# A minibinder for a Conexibacter PemK/MazF toxin

The target is a type II toxin-antitoxin system PemK/MazF family toxin from an unclassified Conexibacter.

Target sequence: MALAHPPRQGEVWCCVLDPVVGSEIAKTRPVLIVSVDEMNVHRARRSIVVPLTSTQRPAGVPIELEVKGVPRVSYAEAYHVRTVSHDRMTTRLGTASQEARRAVSAQLELLTRTA

Starting binder: SLEEQADKVIEMARNGESGEKVLLEINFVHLQSDVDDDEFQKVLQDGFQMAREGHSKEEVLVTMARKLKALLKKVAQ

Modelled complex:
Amino acid sequence: MALAHPPRQGEVWCCVLDPVVGSEIAKTRPVLIVSVDEMNVHRARRSIVVPLTSTQRPAGVPIELEVKGVPRVSYAEAYHVRTVSHDRMTTRLGTASQEARRAVSAQLELLTRTA
Amino acid sequence: SLEEQADKVIEMARNGESGEKVLLEINFVHLQSDVDDDEFQKVLQDGFQMAREGHSKEEVLVTMARKLKALLKKVAQ
Repeated sequence: MALAHPPRQGEVWCCVLDPVVGSEIAKTRPVLIVSVDEMNVHRARRSIVVPLTSTQRPAGVPIELEVKGVPRVSYAEAYHVRTVSHDRMTTRLGTASQEARRAVSAQLELLTRTA
Repeated sequence: SLEEQADKVIEMARNGESGEKVLLEINFVHLQSDVDDDEFQKVLQDGFQMAREGHSKEEVLVTMARKLKALLKKVAQ
């Protein structure tokens, strides 16, 4: 199903992720779009995302959202970066702050270097 | 072709471009391909582990891109 507009870099969307092995239930999670908009409009209709979690972990970058029914703070862990089809994206939740986007970018850079 | 794009990404890694930029380009090649998502995710996770083990940025990124290129060849057959 086509979206009204493609996801844009820095946006946070609800996304239906594949079921965990041994489970029939797909898991809906917020994701941060990290791909550049040139990639987001590509005919493959996929984007590069970092999933968010409600659980704070040492590597988690806080992402603040002001959306009813969604936790005010969720955490992006760049380690889980992946490609996701636009068909799995349902609802735009907002846009991450520039500070949070820079922190995630820094983590993506760091993942390829000695800790 | 996607294999040619993968070769360009290998060149980016060897020219010292930022790790984030190269990582996203690696993901972009996969995004356009029929390579299995789980196989590609393993390539990424193994590369991140190489980085934690002290391999250089260049070595990590070149290895990821080379492994993706191999998967592209396999799917094309």

Nothing here is measured in the laboratory: all structures and binding effects are computational predictions.

## Around the target's T112, I48 and Y79

Trial 1 makes S18H and S56Y in the binder's loops, where the serines graze the target's E109 and T112, respectively. With these mutations, the binder is predicted to hold the target far less firmly. No reliable bound structure emerges; rings may be too bulky here. The starting design remains the incumbent, the best so far, on which each trial builds.

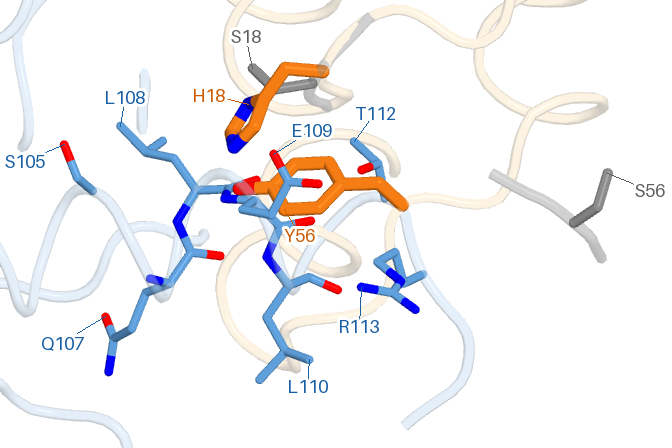
S18H and S56Y, overlaid on the earlier pose near the target's E109 and T112, with old side chains gray, new ones orange and target residues blue. Here and below, any dashes link polar atoms that lie close in one sampled model; only those that persist from model to model count as bonds in the text.

Trial 2 combines L24F, A51M and R52V. L24, on helix 2, rests against the target's I48; on helix 3, A51 meets its T112 and R52 brushes its Y79. Swap these in and the binder ends up much weaker in the prediction, with no settled placement. Crowding at 24 or 51 is plausible, but the effects cannot be separated.

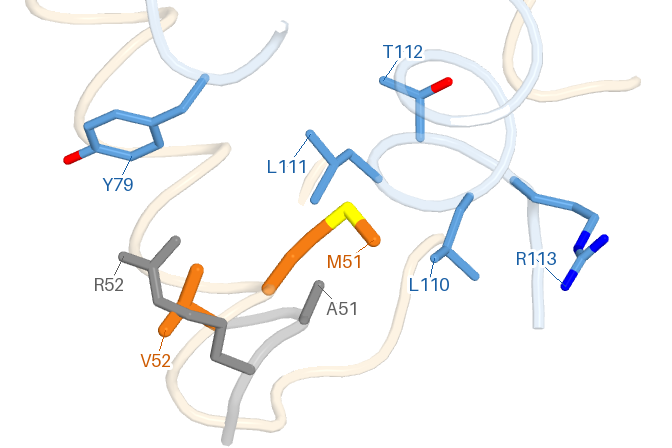
A51M and R52V beside the target's Y79, L111 and T112.

Trial 3 makes N27F on helix 2, where the asparagine lies against the target's I48, and K57R on helix 4, where the lysine touches its T112. The variant looks like a far better binder in the model and becomes the incumbent. F27 covers the target's I48, V81 and R82, while R57 keeps T112 and adds a salt bridge to E109. The binder's A51 and V60 gain contacts with the target's T114 and T112, though Q41 and Q45 lose hydrogen bonds to its backbone. Burying a ring instead of a polar amide should suit this greasy patch, but either mutation could be responsible.

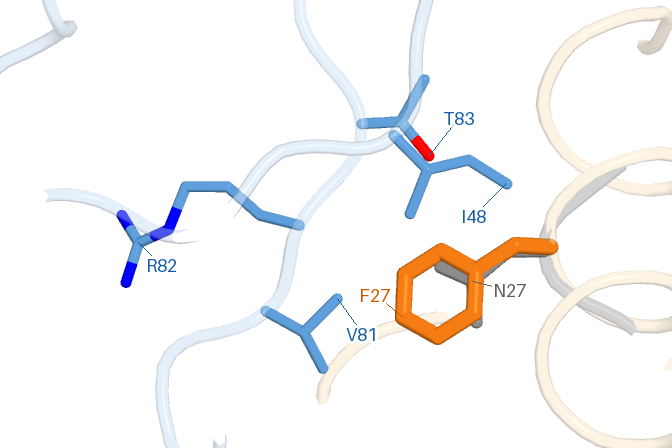
N27F among the target's I48, V81, R82 and T83.

Trial 4 is L61E, on helix 4, where the leucine leans on the target's T112. With glutamate, the predicted hold is far weaker and the docking uncertain. A carboxylate is costly to bury, and it may disturb both this contact and the binder's own core.

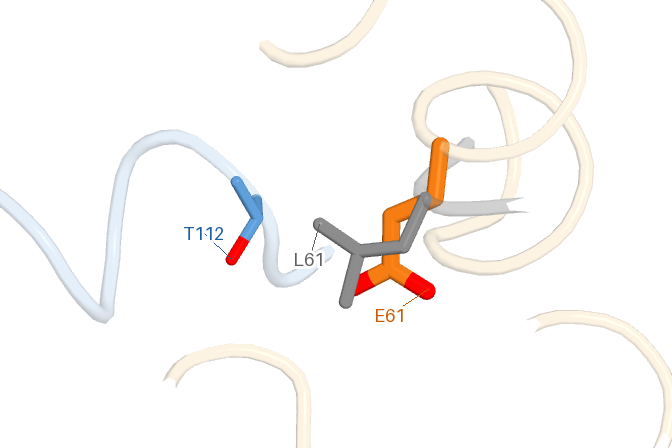
L61E next to the target's T112.

Trial 5 is Q45N, on helix 3, where the glutamine lies against the target's Y79 and hydrogen bonds to it. Swap in asparagine and predicted binding ends up about the same, so Q45 stays. The shorter amide makes no lasting contact, which suggests that this interaction contributes little.

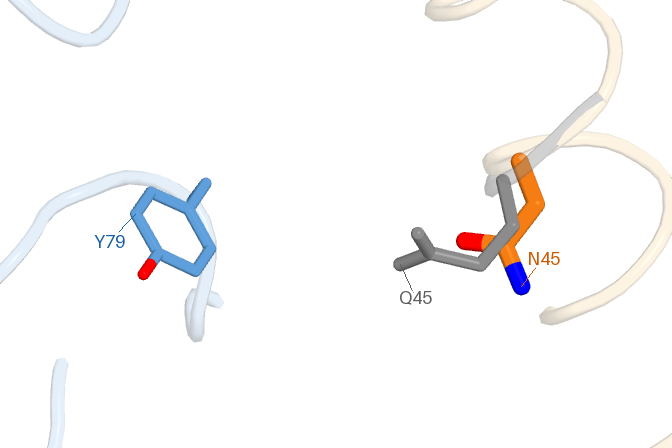
Q45N next to the target's Y79.

## Helix 2 and the target's strands

Trial 6 makes G19A, L24Q and H30F. G19 hydrogen bonds through its backbone to the target's E109, L24 meets its I48, and H30 skims its R46 and T83. The variant looks like a much worse binder computationally, without a dependable pose. An amide against isoleucine is one suspect; a methyl group where glycine approaches the target closely is another.

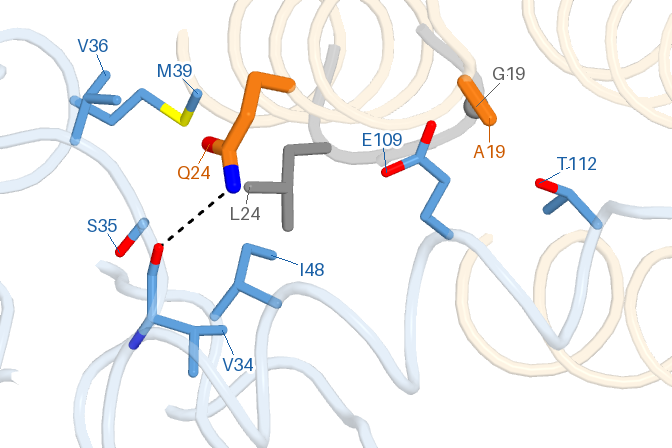
L24Q and G19A with the target's V34, M39, I48 and E109.

Trial 7 is L24M alone, again at the leucine touching the target's I48. With methionine, the binder is predicted to hold more firmly, and this becomes the incumbent. M24 keeps I48 and reaches the target's L108. The binder's H30 now hydrogen bonds to the target's T83, and Q41 regains the V81 backbone, while A51 loses its bond to T114. A flexible, unbranched, nonpolar chain probably fits this hydrophobic surface better.

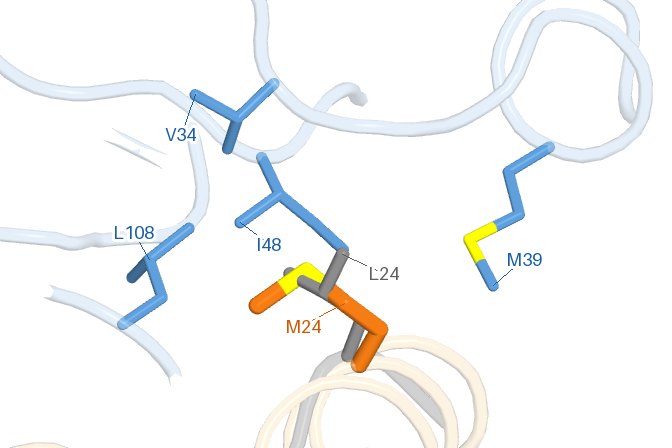
L24M among the target's V34, M39, I48 and L108.

Trial 8 combines G19K, M24D and E25S. G19 bonds to the target's E109, M24 spans its I48 and L108, and E25 only brushes its M39. Swap these in and the modelled binder ends up far weaker, with no convincing complex. Aspartate puts a charge among hydrophobic side chains, a likely penalty, though losing the glycine may also matter.

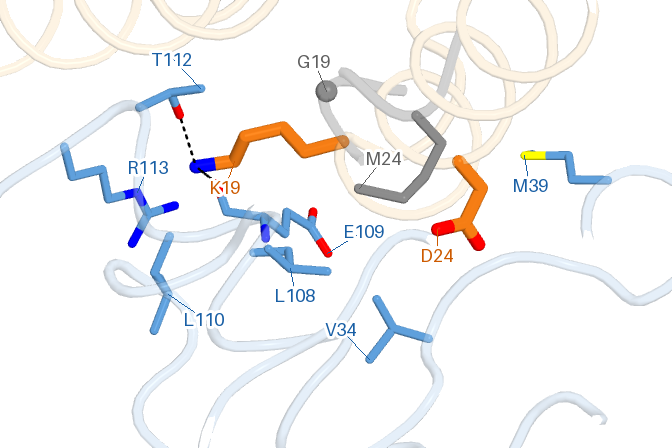
M24D and G19K with the target's V34, M39, L108 and E109.

Trial 9 pairs L31F with F48Y. L31, on helix 2, contacts the target's R46 and I48; the binder's F48, on helix 3, sits against the target's Y79, V81 and L111. The variant looks far worse in predicted binding and cannot be placed reliably. The ring at 31 may be too wide, or the new hydroxyl at 48 may be buried without a partner.

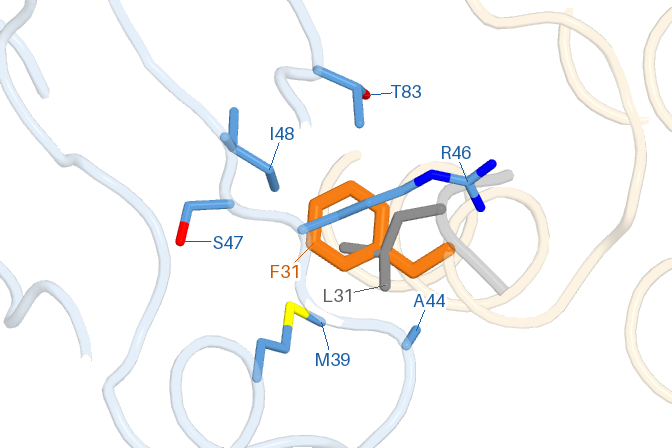
L31F near the target's R46, I48 and T83.

Trial 10 is L31P, at the same leucine against the target's R46 and I48. With proline, the computed grip is far weaker and the pose unresolved. Proline has no backbone NH to donate, so it probably distorts helix 2 as well as removing the leucine's reach.

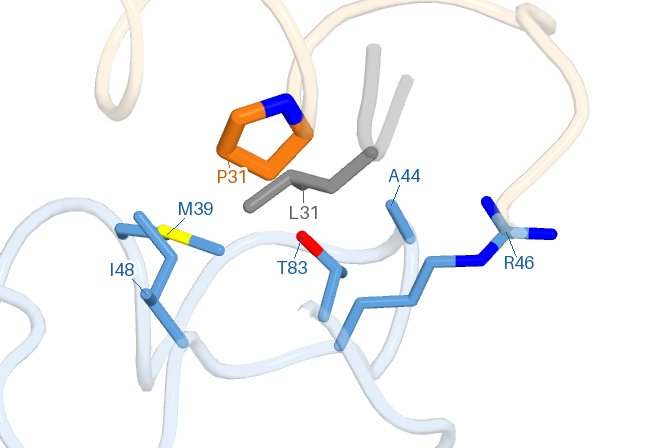
L31P near the target's R46, I48 and T83.

## The target's C-terminal end and the neighbouring strands

Trial 11 is R57K, reverting the arginine that pairs with the target's E109 and touches its T112. Swap lysine back in and predicted binding ends up much like the incumbent's, so R57 stays. K57 only grazes the target's E109, T112 and R113, and small contacts shift around T112 and T114. The salt bridge seems dispensable, which points to N27F as the main source of the gain in trial 3.

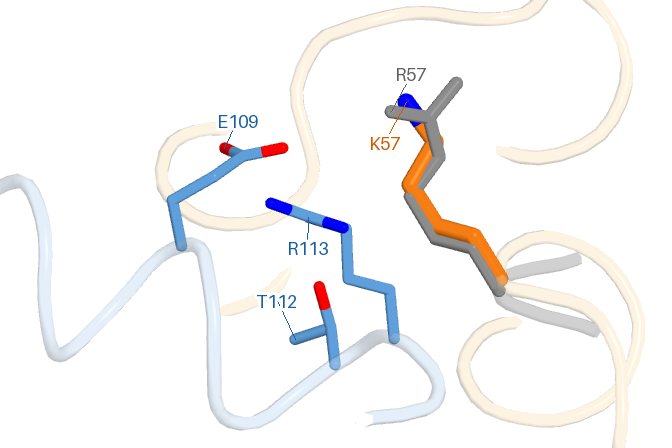
R57K beside the target's E109, T112 and R113.

Trial 12 makes F27Y and V60K. F27 covers the target's I48, V81 and R82, and V60, on helix 4, touches its T112. The variant looks like a far poorer binder in the model, with no trustworthy docking. Both mutations add polar groups to nonpolar contacts, and either could pay heavily for shedding water.

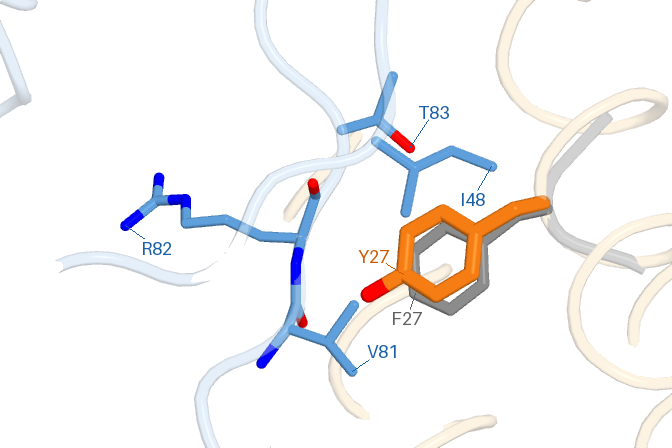
F27Y, overlaid on the earlier pose, with the target's I48, V81, R82 and T83.

Trial 13 pairs F48P with G54R. The binder's F48 rests on the target's Y79, V81 and L111, and the loop residue G54 skims its T114. With these, the predicted hold is much weaker and no clear complex forms. Proline removes the ring and probably strains helix 3, while the loop may need glycine's flexibility.

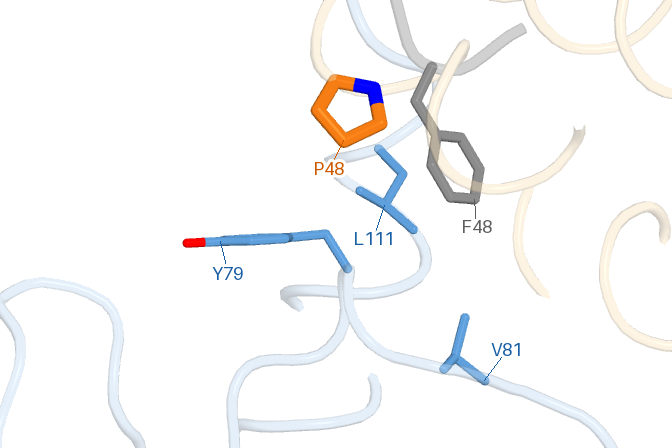
F48P facing the target's Y79, V81 and L111.

Trial 14 combines E20D, F27T and V60I. E20, on helix 2, lies along the target's S105, L108 and E109, hydrogen bonding to S105 and making a backbone hydrogen bond with E109. F27 covers the target's I48, V81 and R82, and V60 meets its T112. Swap these in and the binder ends up far weaker by prediction, its placement uncertain. Aspartate may fall short of S105, and threonine may leave the patch under 27 uncovered.

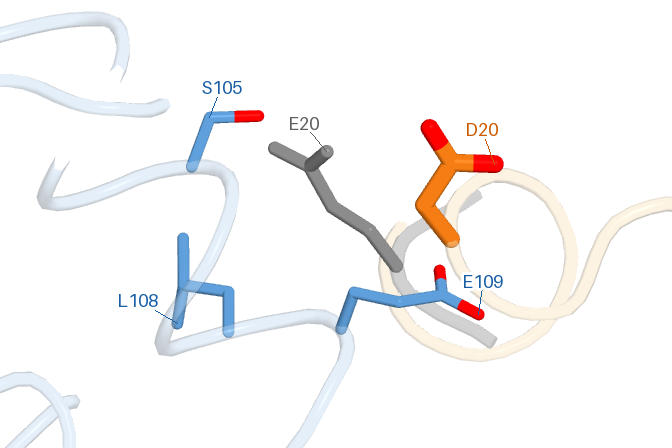
E20D, overlaid on the earlier pose, with the target's S105, L108 and E109.

Trial 15 is F48I alone, replacing the binder's ring against the target's Y79, V81 and L111. The variant looks much worse in computed binding and finds no dependable pose. Hydrophobicity alone is apparently not enough: a smaller, branched side chain probably cannot reproduce the ring's broad contact.

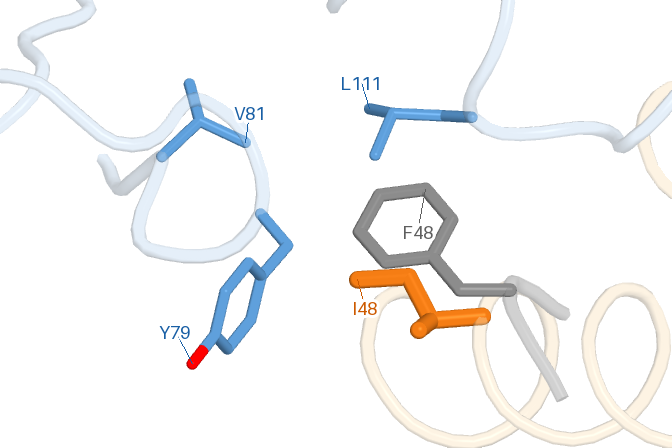
F48I facing the target's Y79, V81 and L111.

Trial 16 makes E20A, L44G and R52N. E20 runs along the target's S105, L108 and E109, while L44 and R52, on helix 3, brush its V81 and Y79. With these mutations, the modelled hold is far weaker and the bound arrangement unclear. Alanine cannot make the side-chain bond to S105, and glycine may loosen helix 3.

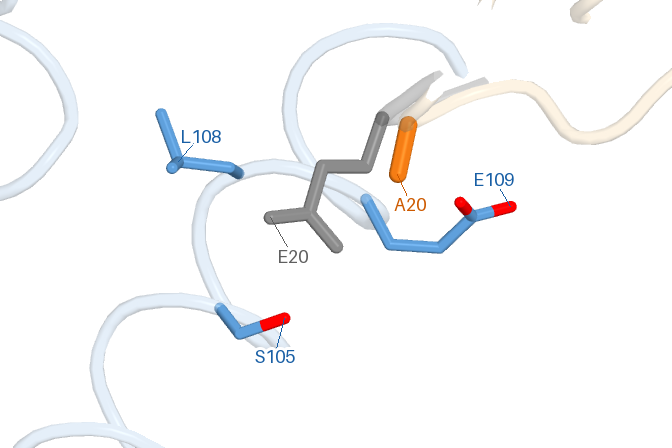
E20A, overlaid on the earlier pose, with the target's S105, L108 and E109.

Trial 17 combines F27L, L31M and R57K. F27 contacts the target's I48, V81 and R82, L31 its R46 and I48, and R57 its E109 and T112. Swap these in and the binder ends up stronger in the prediction, becoming the incumbent. L27 keeps the ring's partners and adds the target's T83, M31 lies across its H42, R46 and T83, and K57 retains only T112. The binder's M24 trades the target's L108 for V34, Q41 gains R82, and Q45 loses its hydrogen bond to Y79. Since R57K alone changed little, the gain probably comes from aliphatic chains settling better at 27, 31 or both.

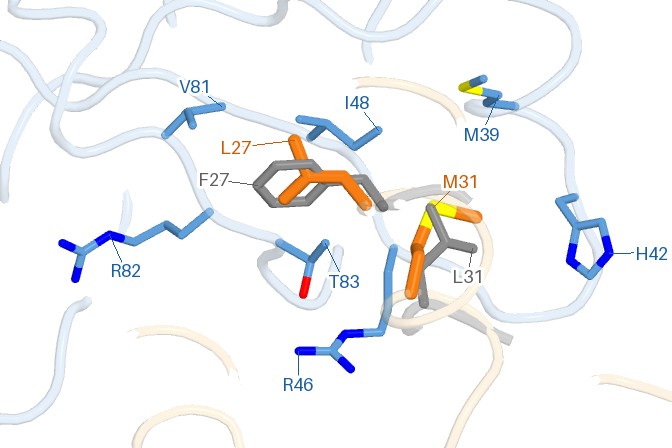
F27L and L31M against the target's H42, R46, I48, V81, R82 and T83.

Trial 18 makes S18H, E20T and A51F. S18 grazes the target's E109, E20 engages its S105, L108 and E109, and A51 sits against its T112 and R113. The variant looks like a far worse binder in the prediction and lacks a reliable pose. Threonine may be too short at 20, or either ring too large; the contacts cannot distinguish these.

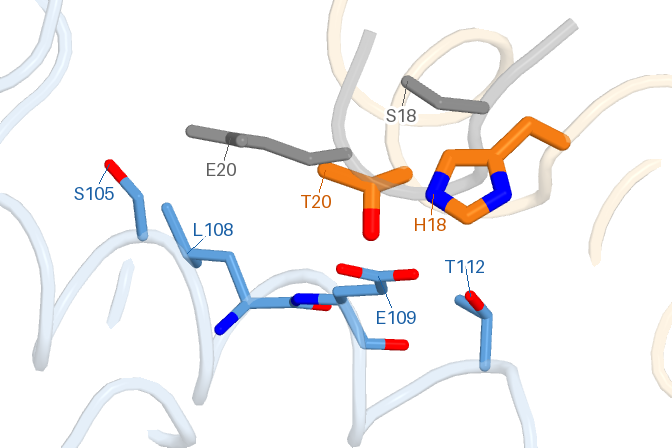
E20T and S18H near the target's S105, L108, E109 and T112.

## What the target wants from a binder

The best design comes from trial 17 and differs from the start by L24M, N27L and L31M. It is predicted to bind far better than the start, with a confidently modelled interface.

Final binder: SLEEQADKVIEMARNGESGEKVLMEILFVHMQSDVDDDEFQKVLQDGFQMAREGHSKEEVLVTMARKLKALLKKVAQ

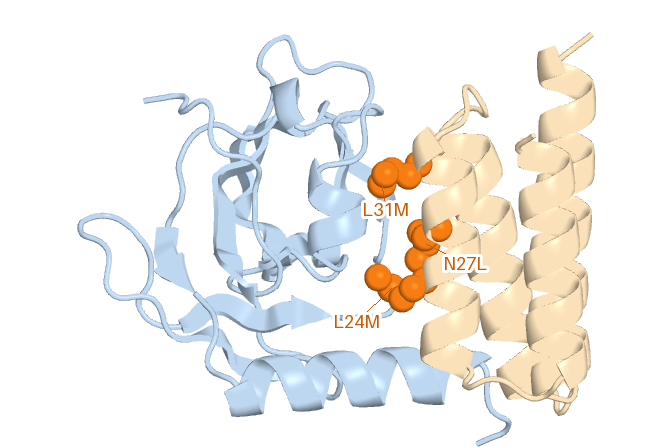
The final complex, with the target pale blue, the binder pale orange and the side chains at 24, 27 and 31 as orange spheres.

The predictions favor a nonpolar stripe along the binder's helix 2: methionine at 24 against the target's V34, S35 and I48; leucine at 27, or phenylalanine, over I48, V81 and R82; and methionine at 31 across H42, R46 and T83. They also favor keeping the binder's F48 against the target's Y79 and L111, and L61 against T112.

The binder's G19 and E20, by the target's S105 and E109, and its small A51 look worth keeping, though they were changed only alongside other mutations. The binder's F28, Q32 and D37, which meet the target's M39, H42 and R46, were never varied. There is latitude at 45, where asparagine does about as well as glutamine, and at 57, where lysine and arginine both serve.

The predictions argue against proline in the contact helices, charge at 61 and a branched aliphatic chain at 48. More tentatively, they discourage polar groups at 24 and 27, shorter side chains at 20, and added bulk at 18, 19 and 51.